Nanobody variants against an AbiEii/AbiGii family toxin

A helical protein surface poses a problem of fit. Its backbone is largely occupied with its own hydrogen bonds, so a binder must match a mixture of nonpolar and charged side chains, displacing water without stranding a polar group. The target here, a bacterial nucleotidyl transferase of the AbiEii/AbiGii toxin family, presents such a surface to a nanobody. All structures and binding outcomes below come from computation, and none has been measured.

Target sequence: MDTYAQSQIKWHFSALPPRTKKALDFLSTQKWLKKSDWYLAGGTALALQTGNRKSVDLDFFTQKKDFSDVTLLKHFTDNKNWKTTINQEGTIYGELFGAKISFIAYPFFVSKQPFVKYGTVNIIQPIDVAVMKIIAISQRGRKRDFFDLYWCAKNIEPLEKTIKRLKKQYPSVAHDYHHILKSLVYFNDAESDPTPEITFKANWSEVKKFFIKEVPELGFKLIEHN

Starting nanobody: EVQLVESGGGLVQPGGSLRLSCAASGFTDNLLMMGWFRQAPGQEREFVALIFIDNGITDYEDSAKGRFTISRDNAKNTVYLQMNSLKPEDTGVYFCAAFGSDPYSRSLALYWGQGTQVTVSS

Co-folded model of the target and the binder:
Amino acid sequence: MDTYAQSQIKWHFSALPPRTKKALDFLSTQKWLKKSDWYLAGGTALALQTGNRKSVDLDFFTQKKDFSDVTLLKHFTDNKNWKTTINQEGTIYGELFGAKISFIAYPFFVSKQPFVKYGTVNIIQPIDVAVMKIIAISQRGRKRDFFDLYWCAKNIEPLEKTIKRLKKQYPSVAHDYHHILKSLVYFNDAESDPTPEITFKANWSEVKKFFIKEVPELGFKLIEHN
Amino acid sequence: EVQLVESGGGLVQPGGSLRLSCAASGFTDNLLMMGWFRQAPGQEREFVALIFIDNGITDYEDSAKGRFTISRDNAKNTVYLQMNSLKPEDTGVYFCAAFGSDPYSRSLALYWGQGTQVTVSS
Repeated sequence: MDTYAQSQIKWHFSALPPRTKKALDFLSTQKWLKKSDWYLAGGTALALQTGNRKSVDLDFFTQKKDFSDVTLLKHFTDNKNWKTTINQEGTIYGELFGAKISFIAYPFFVSKQPFVKYGTVNIIQPIDVAVMKIIAISQRGRKRDFFDLYWCAKNIEPLEKTIKRLKKQYPSVAHDYHHILKSLVYFNDAESDPTPEITFKANWSEVKKFFIKEVPELGFKLIEHN
Repeated sequence: EVQLVESGGGLVQPGGSLRLSCAASGFTDNLLMMGWFRQAPGQEREFVALIFIDNGITDYEDSAKGRFTISRDNAKNTVYLQMNSLKPEDTGVYFCAAFGSDPYSRSLALYWGQGTQVTVSS
């Protein structure tokens, strides 16, 4: 747990392409983010704190049910390096210095660790990222998500503990654990994805074998404690 | 509820073959996986093979690899264990297991068959 203290964070900036780092640095000076409910999550939040792989997107989430696109976009009004690419209810996609940025209303998830900070940017901790990766895989399993969850299961805590956090961290969701377990061994959507540029020793076959062996054990453990 | 009925056990000489069957009946629409475990006298029940119902992915214990094949009838909830090149150490009671959810309570559930005896002896 010492790695969660703000003063002990080792930032892995080499995990980011230069354009993504530039976008992050710009956002880290924005006062409107400091007092907001926005937080950086996803693969980049994990990669910044752990260095597990290269990651290119900056995905921001808020626990609010909605947000004003007008208010959000005002912060970029005179910035010639910002370009909105999608604007729909609860979702803004854009580019800043050519890096892909998203702002997404996501009321379902409750973080249980304090945010760490990079300037004014709130960043979710790795243990909470792992919980979000379980739900992401249950909806659409991408190869990079399987690699990220694999890394978390090996380096942070056993997958069983991460799954057991779902009830508290997605409290408004009726969890279908049968579907969740099924999704952890459903690899078809991921097979055509490029292999992520990881910094640890693993390949896609090993990652798949890990989940194939874990899911029966998870099933037994979830029955036992239920 | 799910009920599992095994068949196909018996006495066979070393090097021989047996095909075990496990028919699942009842509320089978929510099964995640089915598999085989075995238990020799005085031993803990050990994993042999499993198959995931929706995608057909299989896994085997190390000593079964290359000798045993688990398969499923696509039209029915029946799984088979083809056991070739049988050895005396394969002797034991073979249990079918199914894992899924109870459609009424939506809770995870593990179901076991009664077992079928496999004896490999000269």

Numbering runs sequentially along each chain, without an antibody scheme, and every residue named above 122 is the target's. Each step edits the parent, meaning the best design so far, and is compared with it.

Step 1, L32R/G100Q, ranks worse than the starting design. It puts a charge in place of a CDR1 leucine and a polar side chain on a CDR3 glycine. Neither design is placed reliably on the target, so contacts cannot explain the difference.

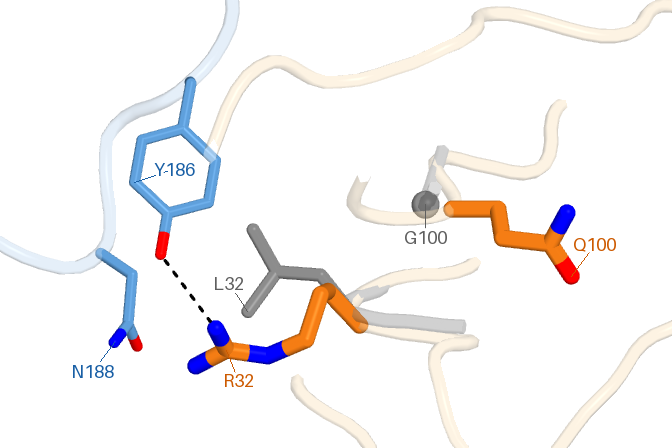
L32R/G100Q near target Y186 and N188, with the parent laid onto the variant's pose, old side chains in gray, new ones in orange and target residues in blue. Only one of the repeated predictions is pictured each time, with dashes for its possible hydrogen bonds; some don't hold up in repeat predictions, and the text doesn't count them.

In step 2, L32H/M33G reduces predicted binding. CDR1 gives up two hydrophobic side chains, which may cost packing surface, though the pose is too uncertain to say against what.

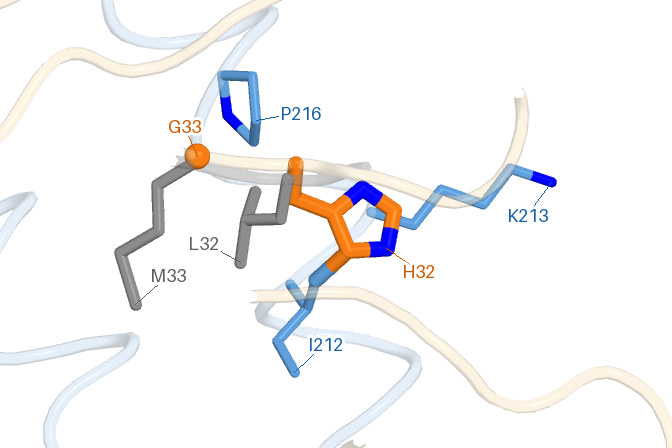
L32H/M33G near target I212, K213 and P216, with the parent laid onto the variant's pose.

Step 3 makes D54E/F99I/G100R, which is predicted to bind worse. A CDR2 acid lengthens, while CDR3 trades a ring for a branched side chain and a flexible glycine for arginine. With no dependable pose, the cause stays open.

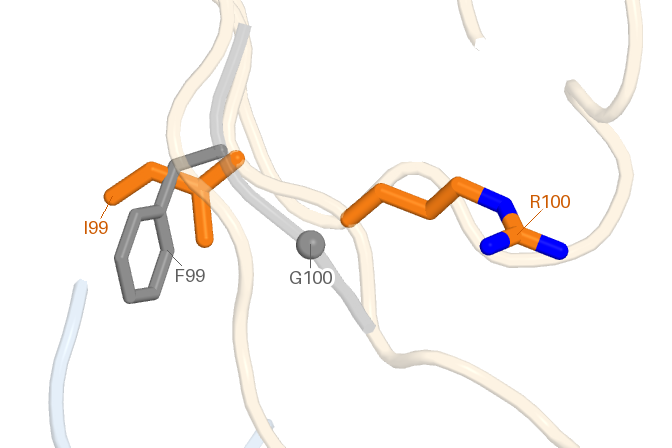
F99I/G100R, with the parent laid onto the variant's pose and no target residue near enough to draw.

With N30L/L108I in step 4, the design ranks worse. CDR1 loses a polar amide, and the branch point of a CDR3 side chain moves next to the backbone. The placement is again too doubtful to interpret.

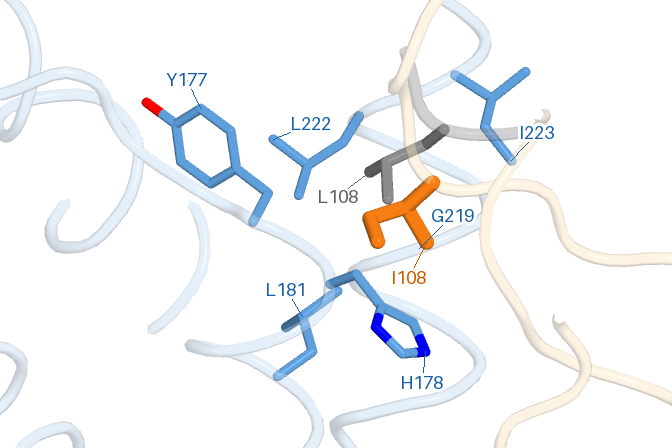
L108I with target Y177, H178, L181 and L222.

Step 5, F99L/G100H, is predicted to bind more weakly, still without a settled pose. Each replacement of G100 so far accompanies a loss. CDR3 may need glycine's flexibility there, but another edit is always present.

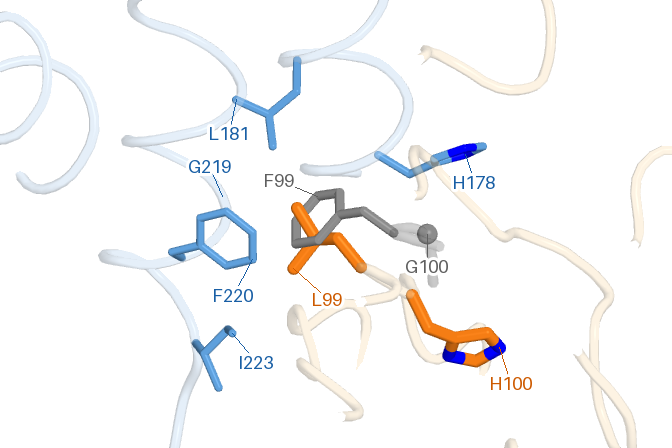
F99L/G100H with target H178, L181, F220 and I223.

F99N/L108P, in step 6, reduces predicted binding. Asparagine makes CDR3 more polar and proline restricts its backbone. Either could hurt, and there are no trustworthy contacts to decide between them. The starting design remains the parent.

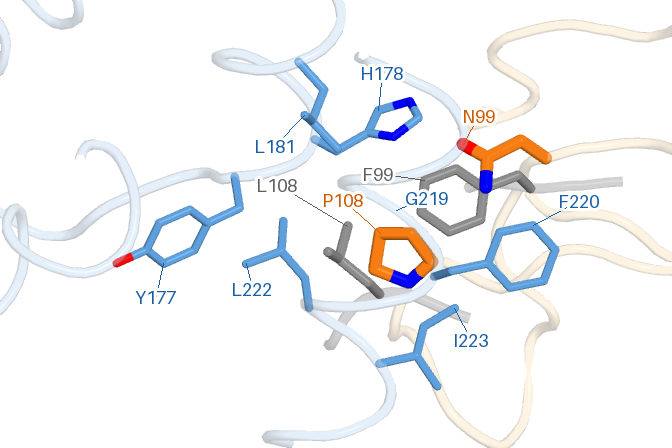
F99N/L108P with target Y177, L181, F220 and I223.

Step 7, F52Y/S101Q, ranks far better and becomes the parent. The nanobody now has a well-defined pose. In CDR2, the Y52 ring lies against target V185, I212 and V215, and the residue hydrogen-bonds to the I212 backbone. In CDR3, Q101 rests on target H178 and hydrogen-bonds to D176. Tyrosine plausibly suits a nonpolar patch with a backbone partner for its hydroxyl, and glutamine reaches farther than serine, but the gain cannot be divided between them.

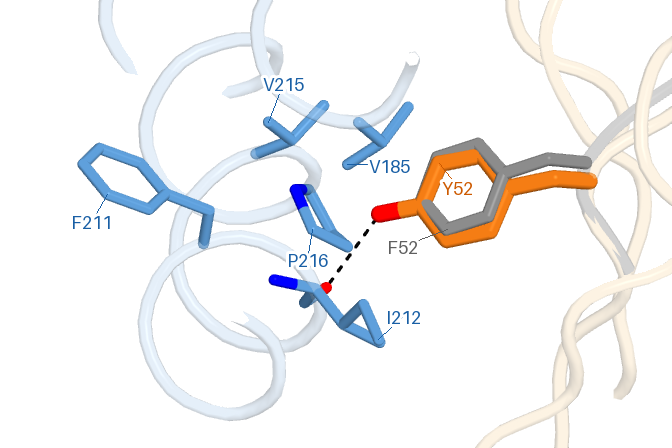
F52Y with target V185, I212, V215 and P216.

In step 8, A109M/L110F is predicted to bind far worse. In CDR3, A109 only grazes target I223, and methionine adds just a glancing touch on N226. L110 sits against target F220, whereas F110 spreads over P216, G219, F220 and I223. Meanwhile, framework F37 loses its contact with F220 and Q101 loses its bond to D176. The added bulk appears to disturb the wider fit, even though binder K65 is no longer near the like charge of target K213.

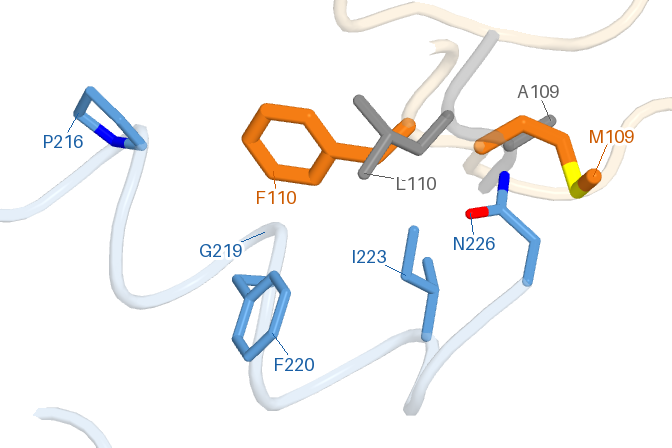
A109M/L110F with target P216, F220, I223 and N226.

Step 9 makes L50I/Y52E/N55R, and predicted binding is greatly reduced. In the parent's CDR2, L50 touches target P216, Y52 covers the nonpolar patch and N55 hydrogen-bonds to the V185 backbone. The variant has no reliable pose. Putting a carboxylate where a ring meets valines and isoleucine is a likely cost, though the other edits may contribute.

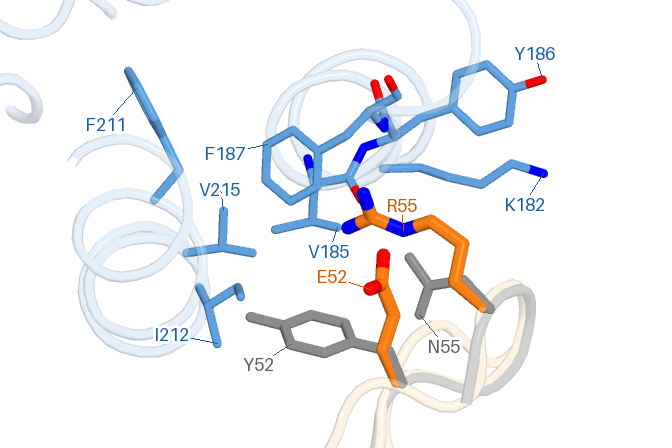
Y52E/N55R near target K182, V185, F187 and I212, with the variant laid onto the parent's pose.

D54E/G100P, step 10, ranks far worse. The parent's D54 forms a salt bridge with target K182 and G100 just brushes H178, but the variant cannot be placed with confidence. Glutamate keeps the charge, so the suspects are its extra length and the constraint that proline puts on CDR3.

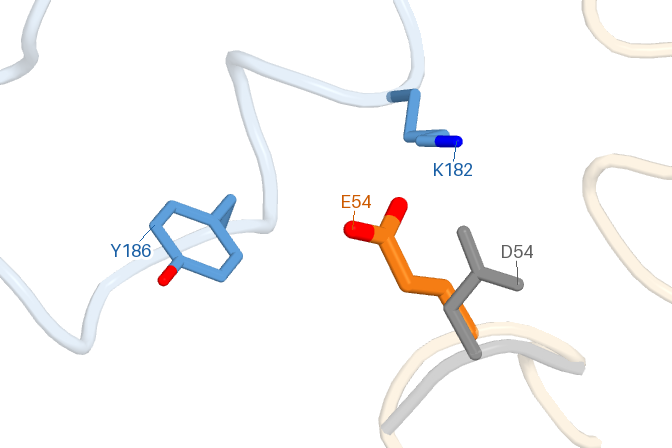
D54E near target K182 and Y186, with the variant laid onto the parent's pose.

In step 11, I57R/F99V is predicted to bind much more weakly. The parent's I57, in CDR2, lies against target F187 and I212, while F99 covers L181, G219 and I223. After the edits the pose becomes uncertain. Bringing a charge to one hydrophobic patch while shrinking the side chain on another probably undermines the packing.

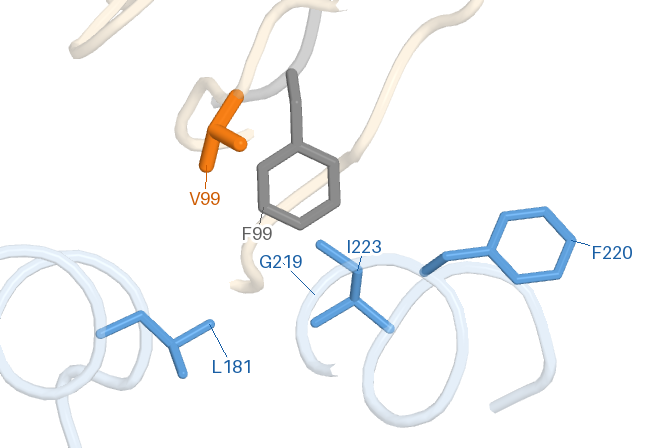
F99V with target L181, G219, F220 and I223.

Step 12, S105T/S107K, improves predicted binding, and both CDR3 edits carry forward. Neither serine has a persistent target contact, nor does T105, but K107 reaches target N226 at the chain's end. Lysine's length may account for the gain, although an effect of threonine on loop shape cannot be excluded.

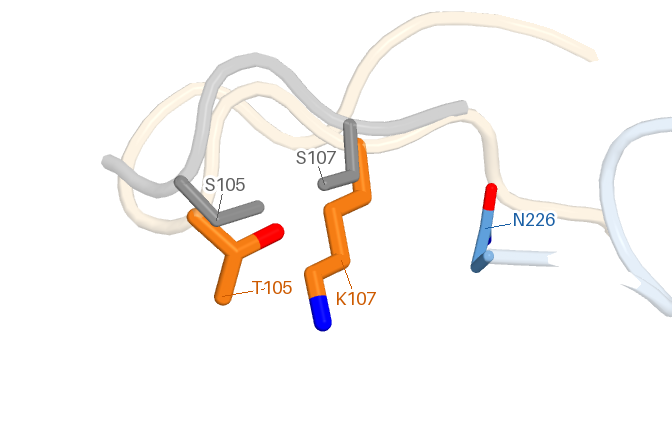
S105T/S107K with target N226.

With D54T/Q101Y in step 13, the design ranks far worse. Neutral T54 gives up the salt bridge and scarcely reaches target K182. Y101 rests on H178, as Q101 does, and finds no new partner. Binder D59 also loses its packing against target K213, as does L108 against L181. The missing charge pair is a plausible cause, but the larger ring could also shift the interface.

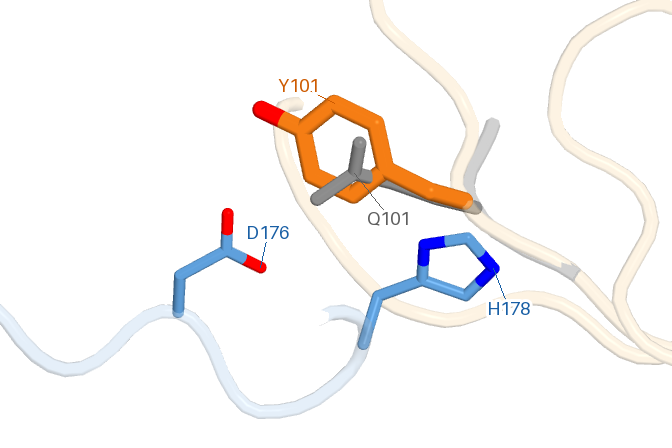
Q101Y with target D176 and H178.

Step 14, M33F/Q101S/L110A, is predicted to bind more tightly and becomes the parent. In CDR1, M33 touches target P216, while F33 reaches both P216 and F220. The restored S101 stays against H178 and adds a hydrogen bond to it, and A110 keeps leucine's contact with F220. New packing also appears between binder Y52 and target P216, D54 and K182, and F99 and F220. A ring at 33 with less bulk in CDR3 may let the surfaces settle together, though no edit is isolated.

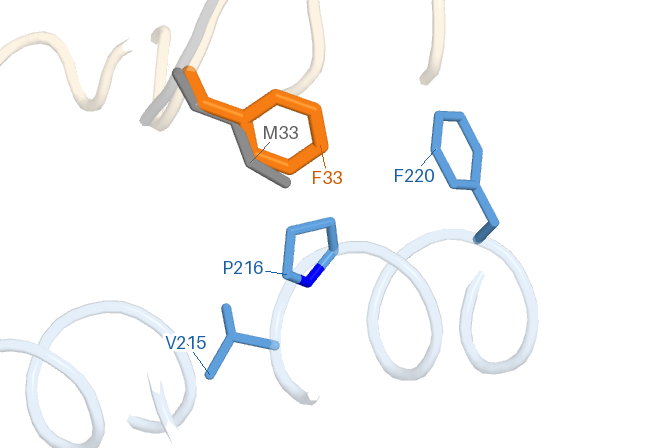
M33F with target V215, P216 and F220.

Y52F/S101R, in step 15, leaves predicted binding essentially unchanged, and the parent stays. F52 keeps target V185, I212 and P216 but loses V215 and the backbone hydrogen bond. R101 remains against H178, exchanging the hydrogen bond there for a salt bridge with target D176, while D54 loses its packing against K182. The gains and losses may cancel, and the tyrosine hydroxyl appears dispensable in this combination.

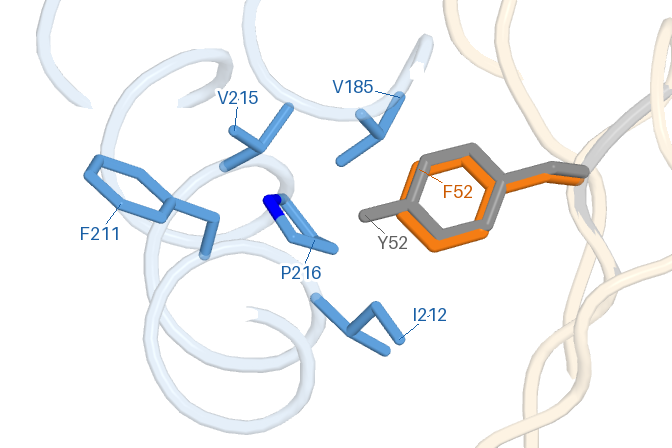
Y52F with target V185, I212, V215 and P216.

Step 16, F99L/A110I, ranks about the same and is not carried forward. L99 retains target G219, F220 and I223 but no longer reaches L181, while I110 adds I223 to alanine's contact with F220. The bond from S101 to target H178 disappears, as does the contact of framework W112 with F220. These positions seem able to redistribute hydrophobic bulk at little net cost.

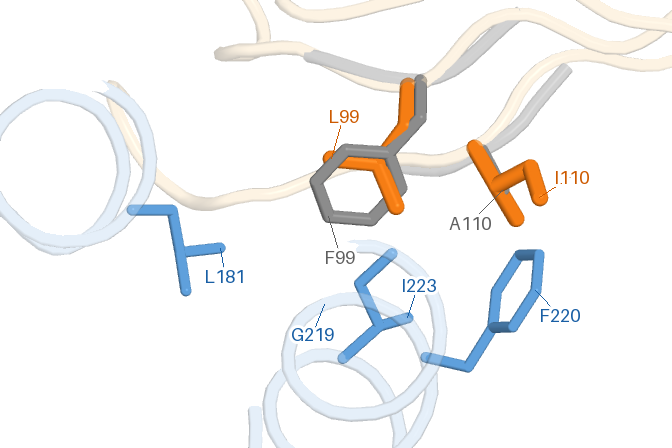
F99L/A110I with target L181, G219, F220 and I223.

The best design overall comes from step 14. It differs from the start by M33F/F52Y/S105T/S107K/L110A, ranks far better and has a confidently predicted interface.

Final nanobody: EVQLVESGGGLVQPGGSLRLSCAASGFTDNLLFMGWFRQAPGQEREFVALIYIDNGITDYEDSAKGRFTISRDNAKNTVYLQMNSLKPEDTGVYFCAAFGSDPYTRKLAAYWGQGTQVTVSS

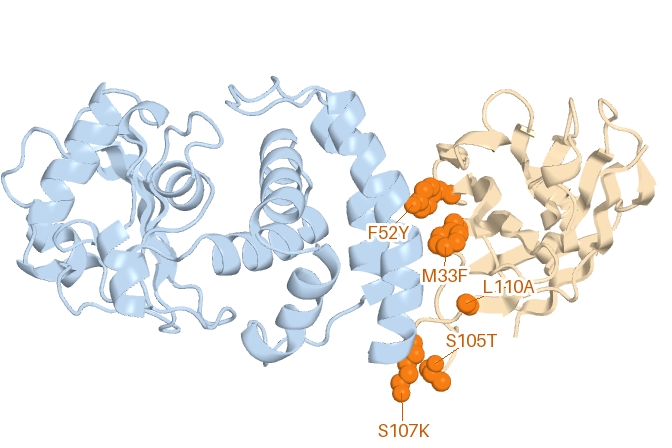
The final complex, with the target in pale blue, the nanobody in pale orange and side chains that differ from the start as orange spheres.

The predictions favor a binder that covers the target's nonpolar helical surface with hydrophobic side chains of fitting size. An aromatic ring at binder position 52 meets target V185, I212 and P216, flanked by L50 and I57. Binder F33, F99 and A110 gather around target F220 with framework F37 and W112, while L32 and L108 cover the region around L181. Position 99 takes phenylalanine, or leucine when paired with I110, and position 110 suits an aliphatic side chain.

Around this core, the predictions favor aspartate at 54 against target K182 and asparagine at 55 against the V185 backbone. Binder D59 also pairs with K213, although no step tests it. Position 101 accommodates serine, glutamine or arginine near target H178 and D176, depending on the accompanying edits, and lysine at 107 reaches N226.

Every step combines edits, so the cautions are inferences. The predictions disfavor charge at 32, 52 or 57, replacement of D54, G100 or L108, a polar or beta-branched residue at 99, and added bulk at 109 and 110 together, where broader local contact comes with losses elsewhere.